# Minibinder mutations against a Novosphingobium DUF3828 domain-containing protein

The target was a DUF3828 domain-containing protein from Novosphingobium.

Target sequence: MSLLAALALAAAPAATPETAIAAIYAPFRSADMKDAAWERPIFTPRLKALIAKWRAVTPSDEVDDLSDFDWLCQCQDWDAGGLHERITARRVLGRGRVMASVSLGIAPGRTERLRFVLKQSGGRWLIDDIFASGFRGGLRASLLKTTAADMALHRKR

Starting binder sequence: FQFGLRDVVEEISADLRAAFGGRPITLDDIRAALAEAGERSPGVRFNVDRLERVLAKVLGVPQPPA

This is the structural model for those sequences.
Amino acid sequence: MSLLAALALAAAPAATPETAIAAIYAPFRSADMKDAAWERPIFTPRLKALIAKWRAVTPSDEVDDLSDFDWLCQCQDWDAGGLHERITARRVLGRGRVMASVSLGIAPGRTERLRFVLKQSGGRWLIDDIFASGFRGGLRASLLKTTAADMALHRKR
Amino acid sequence: FQFGLRDVVEEISADLRAAFGGRPITLDDIRAALAEAGERSPGVRFNVDRLERVLAKVLGVPQPPA
């Protein structure tokens, strides 16, 4: 086993923001995609807790401001054969966090821009926040706002 | 502006109401409309179970318990 082969194994897919972003978007190109963004195991425990609070107050037969689209594409529909992500910038934020700017082609002539705050946890890079057109002030802020609105709308829920 | 699932619900419900002209719409009619829309839309296919529940509620169509 060569030294280069050993180093490649040590830097395997879970070790970089780039491989985490690629794994986030690979299912969009598959006919077998099954999970909504909020069901996927790609979020930090802190963000997962906010998602759980939102899901607890959102009826399964209604659509609110956050369940109206898939968060990762900022869309409800996409071209599976043409969907491609490109990291356009990276910035180290400290404390095991980076910000990854992504340009996402979702269909011919349609591009979305997202900024992911990724945090390294247990050898994986997990999403701690998303800044995109559908999230005023980021996904975390949008979850807090929409959860509060849903609670006010439904009261005993 | 973002086209979302609420817009899909509005379009399909309007289409079904127009096609049925006041006659009862069934859950099977909703399922057929979603299957047809899903042939050209990964988003509709992916969301089919949720869209069925939402459309049934919007159109006043009974659903079996989950």
């Amino acid at each position: 086993m060569s030294l280069l082969a050993a180093l490649a194994l040590a830097a395997a897919p879970a070790a970089t923001p780039e491989t985490a972003i690629a794994a986030i978007y690979a299912p969009f190109r598959s006919a077998d995609m099954k999970d909504a963004a909020w069901e996927r195991p790609i979020f930090t425990p802190r963000l997962k807790a906010l998602i759980a609070k939102w899901r607890a107050v959102t009826p399964s037969d209604e659509v609110d401001d956050l369940s109206d689209f898939d968060w990762l594409c900022q869309c409800q529909d996409w071209d599976a054969g043409g969907l491609h992500e490109r990291i356009t910038a990276r910035r180290v934020l400290g404390r095991g966090r980076v910000m990854a700017s992504v340009s996402l082609g979702i269909a011919p002539g349609r591009t979305e821009r997202l900024r992911f705050v990724l945090k390294q946890s247990g050898g994986r890079w997990l999403i701690d926040d998303i800044f995109a057109s559908g999230f005023r002030g980021g996904l975390r802020a949008s979850l807090l706002k929409t959860t509060a609105a849903d609670m006010a709308l439904h009261r005993k829920r | 502006f973002q086209f979302g699932l609420r817009d899909v619900v509005e379009e399909i419900s309007a289409d079904l109401r127009a096609a049925f002209g006041g006659r009862p719409i069934t859950l099977d009619d909703i399922r057929a409309a979603l299957a047809e829309a899903g042939e050209r839309s990964p988003g509709v296919r992916f969301n089919v179970d949720r869209l069925e529940r939402v459309l049934a509620k919007v159109l006043g169509v009974p659903q079996p318990p989950a």

All structures and effects described here came from a computational model and are plausible predictions, unverified by experiment.

## 1. R6Q and K57Y

Binder Arg6 formed salt bridges with target Asp65 and Asp68, and binder Lys57 did the same with target Asp61 and Glu62. Replacing both was predicted to be severely damaging. The candidate had no reliable bound pose, probably because two positive charges had been removed from opposite an acidic loop. The starting design remained the parent.

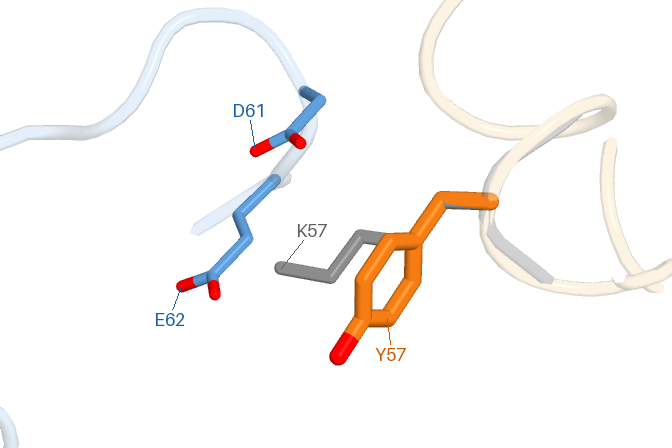
K57Y overlaid on the parent's pose, with the old side chain in gray, the new one in orange and target Asp61 and Glu62 in blue. Here and below, any dashes link polar atoms that lie close in one sampled model; the description keeps to bonds found in a majority of the models.

## 2. F1Y and F46W

Binder Phe1 had no lasting target contact, while Phe46, in the third helix, lay against the target loop from Met33 to Ala36. Computed binding went up, and this candidate became the parent. Trp46 packed against target Pro27, Phe28, Met33 and Trp78 and hydrogen-bonded to the Met33 backbone, whereas Tyr1 made no stable contact. The larger ring may have helped, but the two mutations were not tested separately.

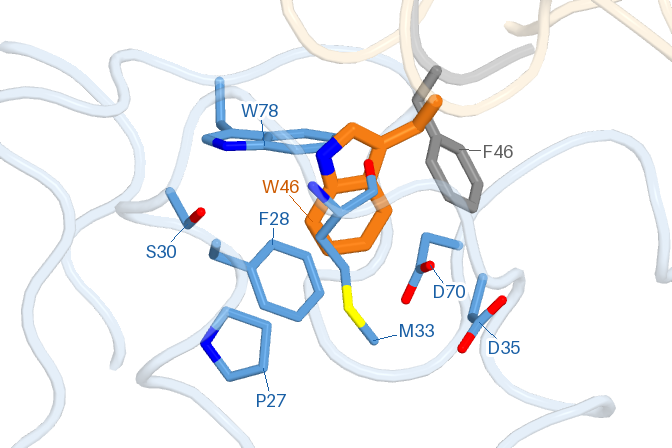
F46W with target Pro27, Phe28, Met33 and Trp78.

## 3. R50E

Binder Arg50, also in the third helix, rested against target Trp38 and Ser67 and hydrogen-bonded to the Ser67 backbone. The charge reversal was computed to be highly unfavorable, and the parent was kept. No dependable complex emerged. Glutamate cannot donate a hydrogen bond to a backbone carbonyl, and the nearby acidic loop probably repelled it.

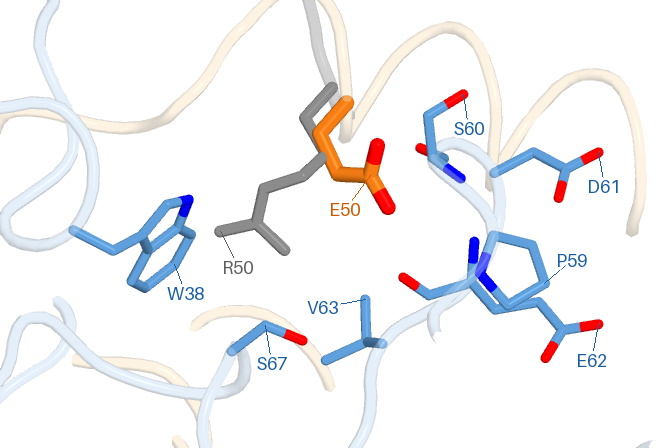
R50E overlaid on the parent's pose, near target Trp38, Glu62 and Ser67.

## 4. F3L, G4D and K57R

In the binder's N-terminal loop, Phe3 leaned on target Gln76, and Gly4 grazed target Asp68 and Gln76. Binder Lys57 paired with target Asp61 and Glu62, close to the like-charged Arg157. Computed binding fell sharply, leaving the parent in place. The model could not position the candidate confidently. Since K57R preserved the charge, an aspartate crowded beside target Asp68 was a likelier cause, though no mutation was isolated.

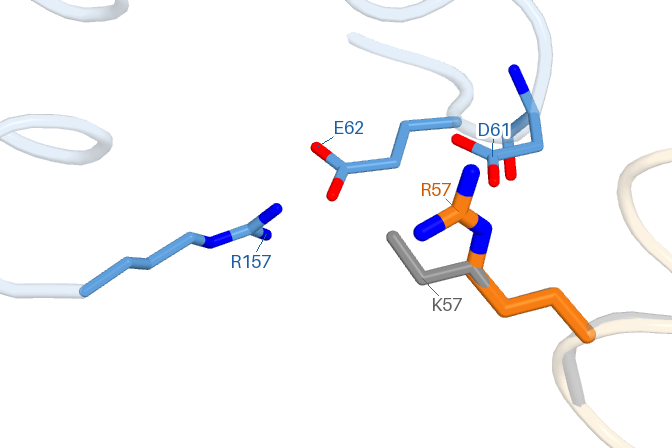
K57R overlaid on the parent's pose, with target Asp61, Glu62 and Arg157.

## 5. F20H, G43F and R53K

Binder Phe20, in the first helix, had no persistent target contact. The backbone of binder Gly43 hydrogen-bonded to target Asp77, and binder Arg53 touched target Ser60 and Asp61. The combination was predicted to be advantageous and became the new parent.

Phe43 packed against target Trp38, Asp68, Phe69, Asp70 and Gln76, and binder Ser41 switched its hydrogen bonding from target Asp77 to Gln76. Lys53 kept only the Asp61 contact, and His20 made none. Filling the space beside the former glycine with a ring was the most plausible source of the gain, although three residues changed together.

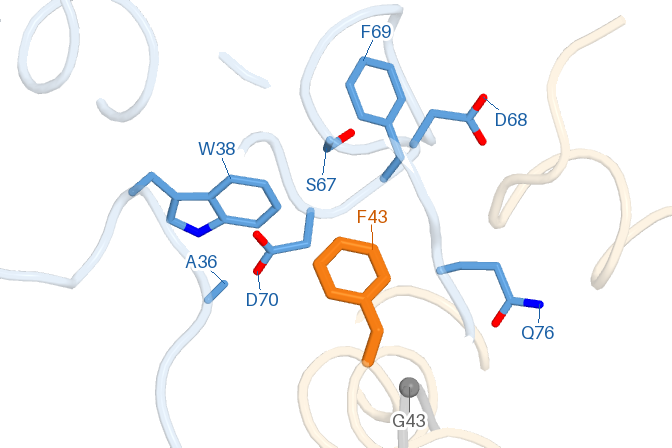
G43F among target Trp38, Asp68, Phe69, Asp70 and Gln76.

## 6. K53V and V54A

Binder Lys53 lay against target Asp61, and its neighbor Val54 against Asp61 and Glu62. Shortening both was computed to be strongly unfavorable, so the parent stood. The candidate lacked a trustworthy pose, perhaps because the third helix lost both charge and packing surface along the acidic loop.

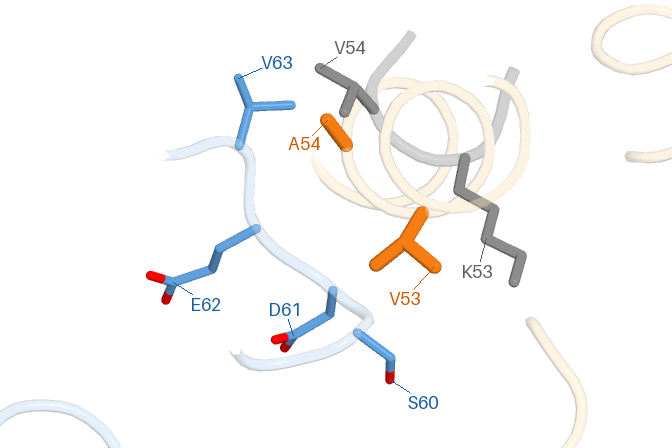
K53V and V54A beside target residues Ser60 to Val63.

## 7. L5Y, S41Q and F43L

Binder Leu5 touched target Val63 and hydrogen-bonded through its backbone to Asp68. Binder Ser41 hydrogen-bonded to target Gln76, and binder Phe43 occupied the site between target Trp38 and Phe69. Computed binding dropped steeply, and the parent was retained. With no credible pose, the cause stayed uncertain: Tyr5 or Gln41 may have been too bulky, or Leu43 a poor substitute for a flat ring.

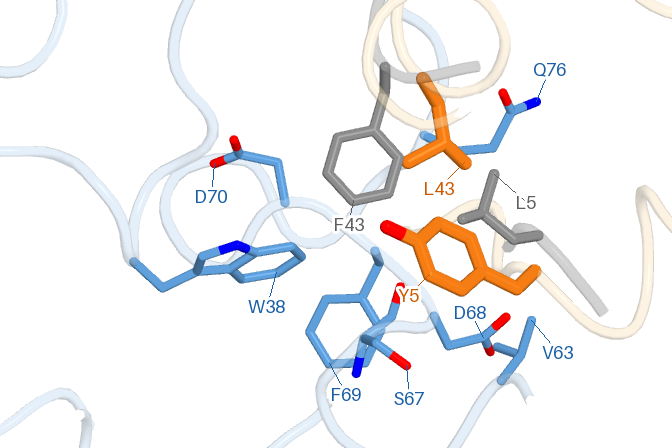
F43L and L5Y overlaid on the parent's pose, with target Trp38, Val63, Asp68 and Phe69.

## 8. W46F

In the parent, binder Trp46 contacted target residues Met33 to Ala36, as well as Trp78. Restoring the original phenylalanine was computed to be favorable, and the candidate took over as parent. Phe46 kept the loop contacts without reaching Trp78, and binder Phe43 gained a contact with target Ala36. The smaller ring may have let Phe43 settle more snugly, which would suggest that the best size at position 46 depended on its neighbor.

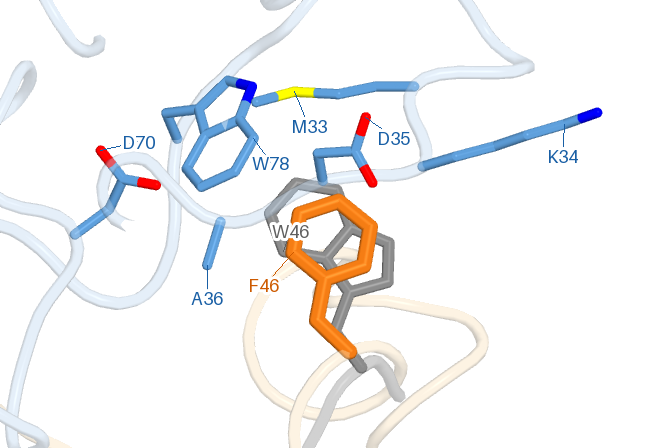
W46F with target residues Met33 to Ala36 and Trp78.

## 9. G4P and F43G

Binder Gly4 only brushed target Asp68 and Gln76, while binder Phe43 now packed broadly, including against target Ala36, Trp38, Phe69 and Trp78. This pair was predicted to be very damaging and was not carried forward. No convincing bound arrangement was found. Losing the ring presumably emptied its site, and proline may have distorted the backbone just before Leu5.

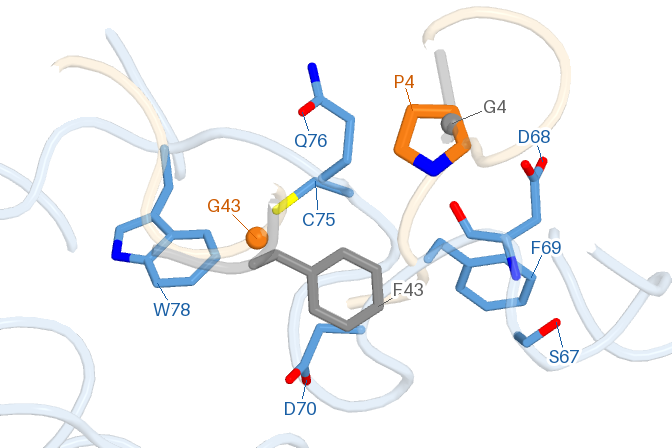
F43G and G4P overlaid on the parent's pose, near target Asp68, Phe69, Gln76 and Trp78.

## 10. Y1M and F43N

Binder Tyr1 had by now engaged the target, hydrogen-bonding to Asp68 and Ser133 and packing against Phe69, Gln74 and Gly134. Binder Phe43 sat in its site beside target Trp38. Computed binding went far down, and the parent did not change.

Met1 retained only target Phe69 and Gln74. Asn43 formed hydrogen bonds with target Gln76 but lost Ala36, Trp38, Asp68 and Trp78. The new polar contacts apparently could not make up for the loss of two aromatic side chains.

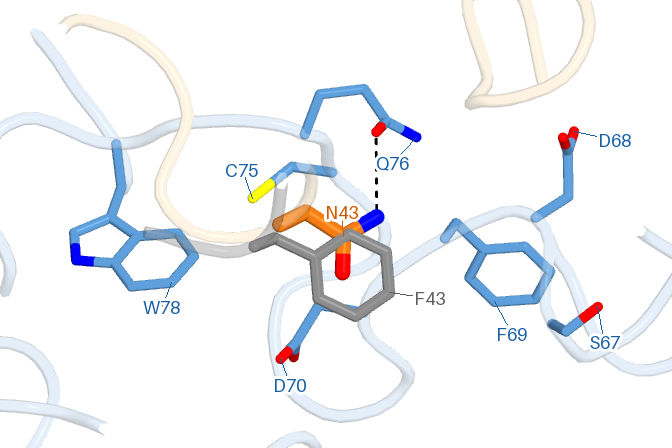
F43N with target Phe69, Asp70, Gln76 and Trp78.

## 11. P42V

Binder Pro42, at the start of the third helix, rested on target Trp78. Valine there was predicted to be damaging, and the parent kept its proline. Val42 still touched Trp78, but binder Phe43 lost target Ala36 and binder Val8 lost target Gln76. Proline's rigidity may have helped to position the helix and the adjacent ring.

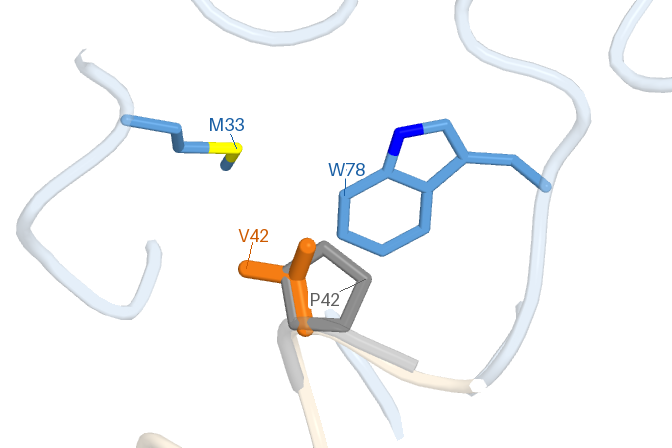
P42V with target Met33 and Trp78.

## 12. F46R

Binder Phe46 covered the target loop from Met33 to Ala36. With arginine in its place, computed binding went down, so the parent was kept. Arg46 only skimmed target Lys34, Asp35 and Ala36, and binder Phe43 again lost Ala36. Despite the nearby aspartate, this site seemed to suit a ring's packing better than a flexible positive charge.

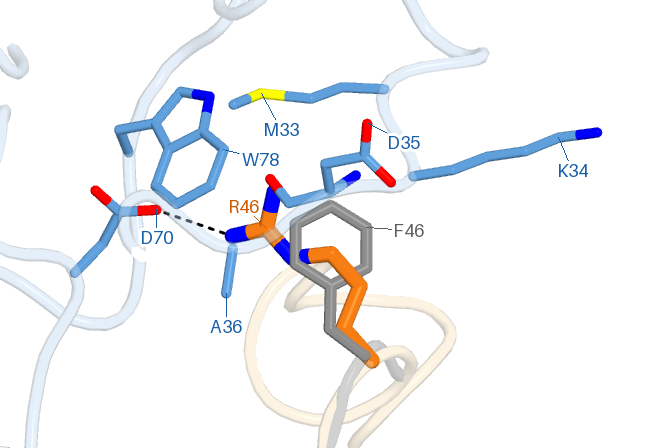
F46R beside target Met33, Lys34, Asp35 and Ala36.

## 13. Y1H, K53F and V54K

Binder Tyr1 hydrogen-bonded to target Asp68 and Ser133, while binder Lys53 and Val54 lined the target stretch from Ser60 to Glu62. The three mutations were computed to be markedly unfavorable and were dropped. The binder's placement became unreliable. Histidine may have been too short to replace tyrosine, or phenylalanine ill suited to the acidic loop, but the effects could not be separated.

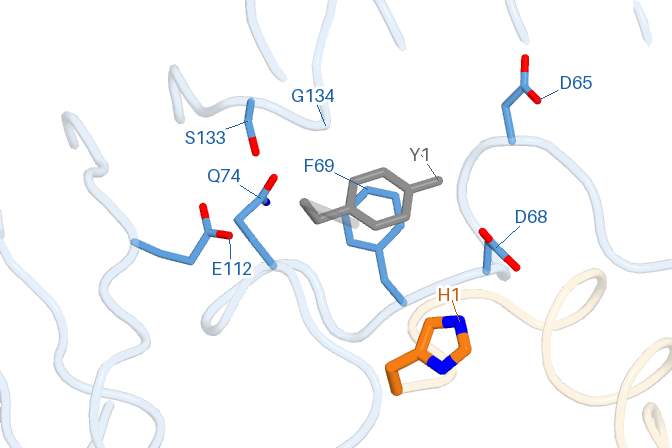
Y1H overlaid on the parent's pose, with target Asp68, Phe69, Gln74, Ser133 and Gly134.

## 14. V54R and K57V

Binder Val54 packed against target Asp61 and Glu62, and binder Lys57 formed salt bridges with both. The exchange was predicted to be tolerated, with essentially no change, and the parent stayed. Arg54 took over the salt bridge to Glu62, while Val57 made only slight contact with Asp61. Moving the positive charge back by one helical turn probably compensated for the missing lysine.

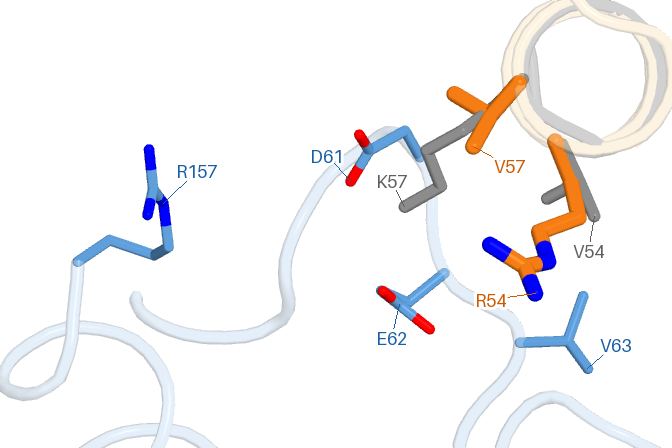
V54R and K57V with target Asp61, Glu62 and Arg157.

## 15. G4E

Binder Gly4 lay at the edge of contact with target Asp68 and Gln76. This single mutation was predicted to be severely damaging and was discarded. The model found no secure pose. Aspartate and proline here had also appeared in candidates with large predicted losses, suggesting a need for glycine's small size or backbone freedom. Repulsion from Asp68 may have added to the cost of the two acids.

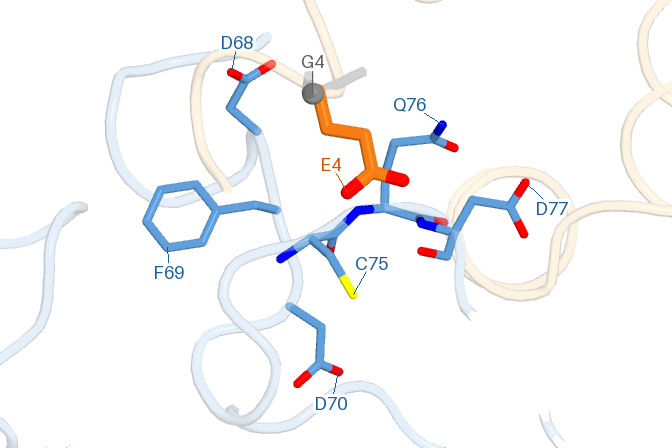
G4E overlaid on the parent's pose, near target Asp68, Asp70, Gln76 and Asp77.

## 16. R6E, F46D and R50N

Binder Arg6 paired with target Asp65 and Asp68, and binder Phe46 covered target Met33 to Ala36. Binder Arg50 now hydrogen-bonded to the backbone of target Pro59 and Glu62. Computed binding plunged, and the parent remained. No well-defined complex was obtained, as might be expected after removing two arginines and a ring while adding two acids against an acidic surface.

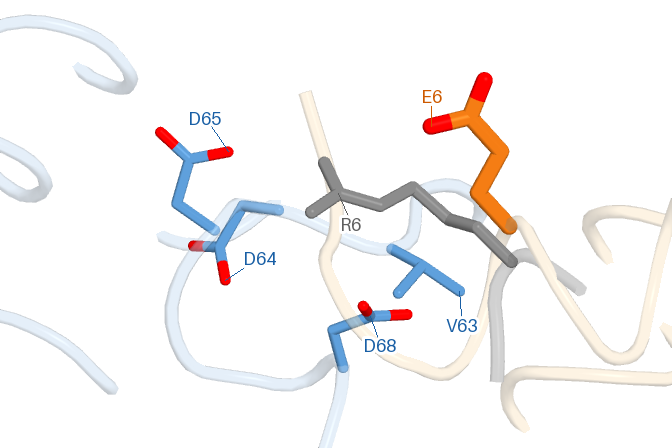
R6E overlaid on the parent's pose, with target Val63, Asp64, Asp65 and Asp68.

## 17. R50E

This mutation was tried again in the current parent, where binder Arg50 packed against target Glu62 and bonded to the Pro59 and Glu62 backbone. It was computed to be highly unfavorable here too, and was not adopted. The pose was again uncertain. Arg50 had different partners in the two parents, so its value probably lay in offering positive charge and hydrogen-bond donors to this loop as a whole.

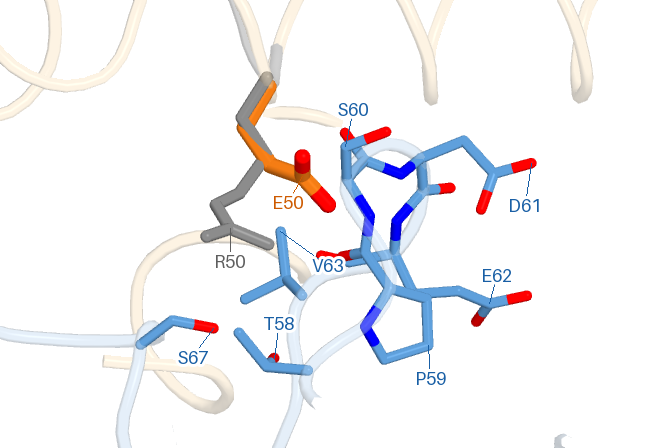
R50E overlaid on the parent's pose, with target Pro59, Asp61, Glu62 and Ser67.

## 18. F43N

This time binder Phe43, with its broad contacts around target Trp38 and Phe69, was replaced on its own. Computed binding went down sharply, and the parent was retained. Asn43 again hydrogen-bonded to target Gln76 while losing Ala36, Trp38, Asp68 and Trp78. Binder Tyr1 also let go of target Gln74, Ser133 and Gly134. The ring therefore mattered in its own right, and may have helped to seat the binder's N-terminus.

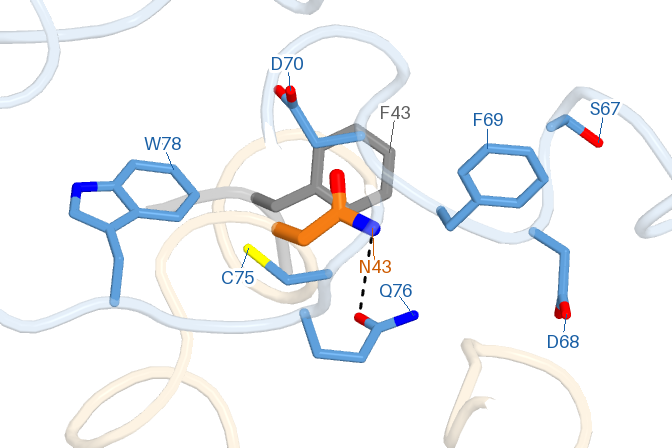
F43N with target Asp68, Phe69, Gln76 and Trp78.

## 19. P42V and V44L

Binder Pro42 lay on target Trp78, and binder Val44 made glancing contact with target Gln76. The pair was predicted to be damaging, so the parent was unchanged. Val42 kept the Trp78 contact, and Leu44 had no consistent partner. These contacts explained little, but the result matched that of P42V alone.

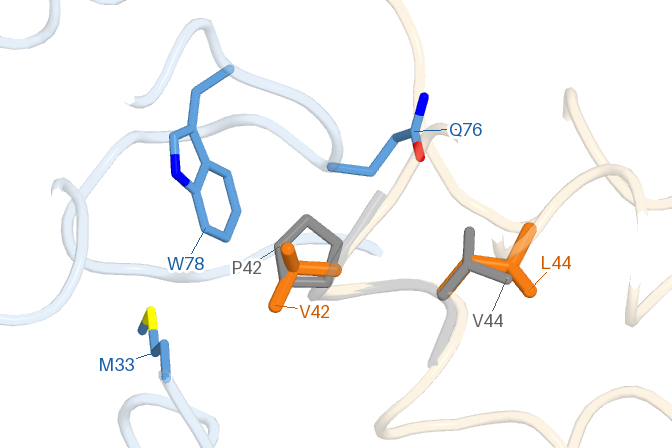
P42V and V44L with target Met33, Gln76 and Trp78.

## The final design and what the predictions favor

The best design was candidate 8, which carried F1Y, F20H, G43F and R53K. Its predicted binding was far better than that of the starting design, and its interface was modelled with confidence.

Final binder sequence: YQFGLRDVVEEISADLRAAHGGRPITLDDIRAALAEAGERSPFVRFNVDRLEKVLAKVLGVPQPPA

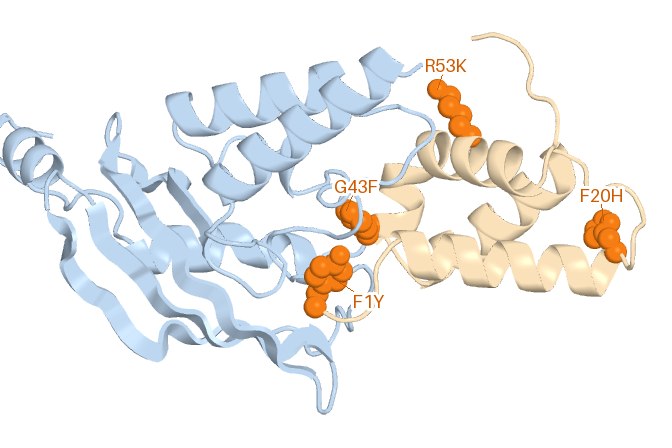
The final complex, with the target in pale blue, the binder in pale orange and side chains that differ from the start as orange spheres.

The predictions favored an aromatic core on the binder: Phe43 among target Trp38, Phe69 and Trp78, Phe46 against the Met33 to Ala36 loop, and a rigid Pro42 on Trp78. With Phe43 present, phenylalanine suited position 46 better than tryptophan.

Along the target's acidic loop, they favored positive charge: binder Arg6 facing Asp65 and Asp68, Arg50 near Pro59 and Glu62, Lys53 beside Asp61, and either Lys57 or Arg54 pairing with Glu62. At the binder's N-terminus, they favored keeping Gly4, with Tyr1 and the Leu5 backbone hydrogen-bonding to target Asp68. Support for positions 1, 5, 6, 53, 54 and 57 came only from contacts and combined mutations.

The clearest changes to avoid in the binder were acids at positions 4 and 50, a small polar residue at 43, arginine at 46 and valine in place of Pro42.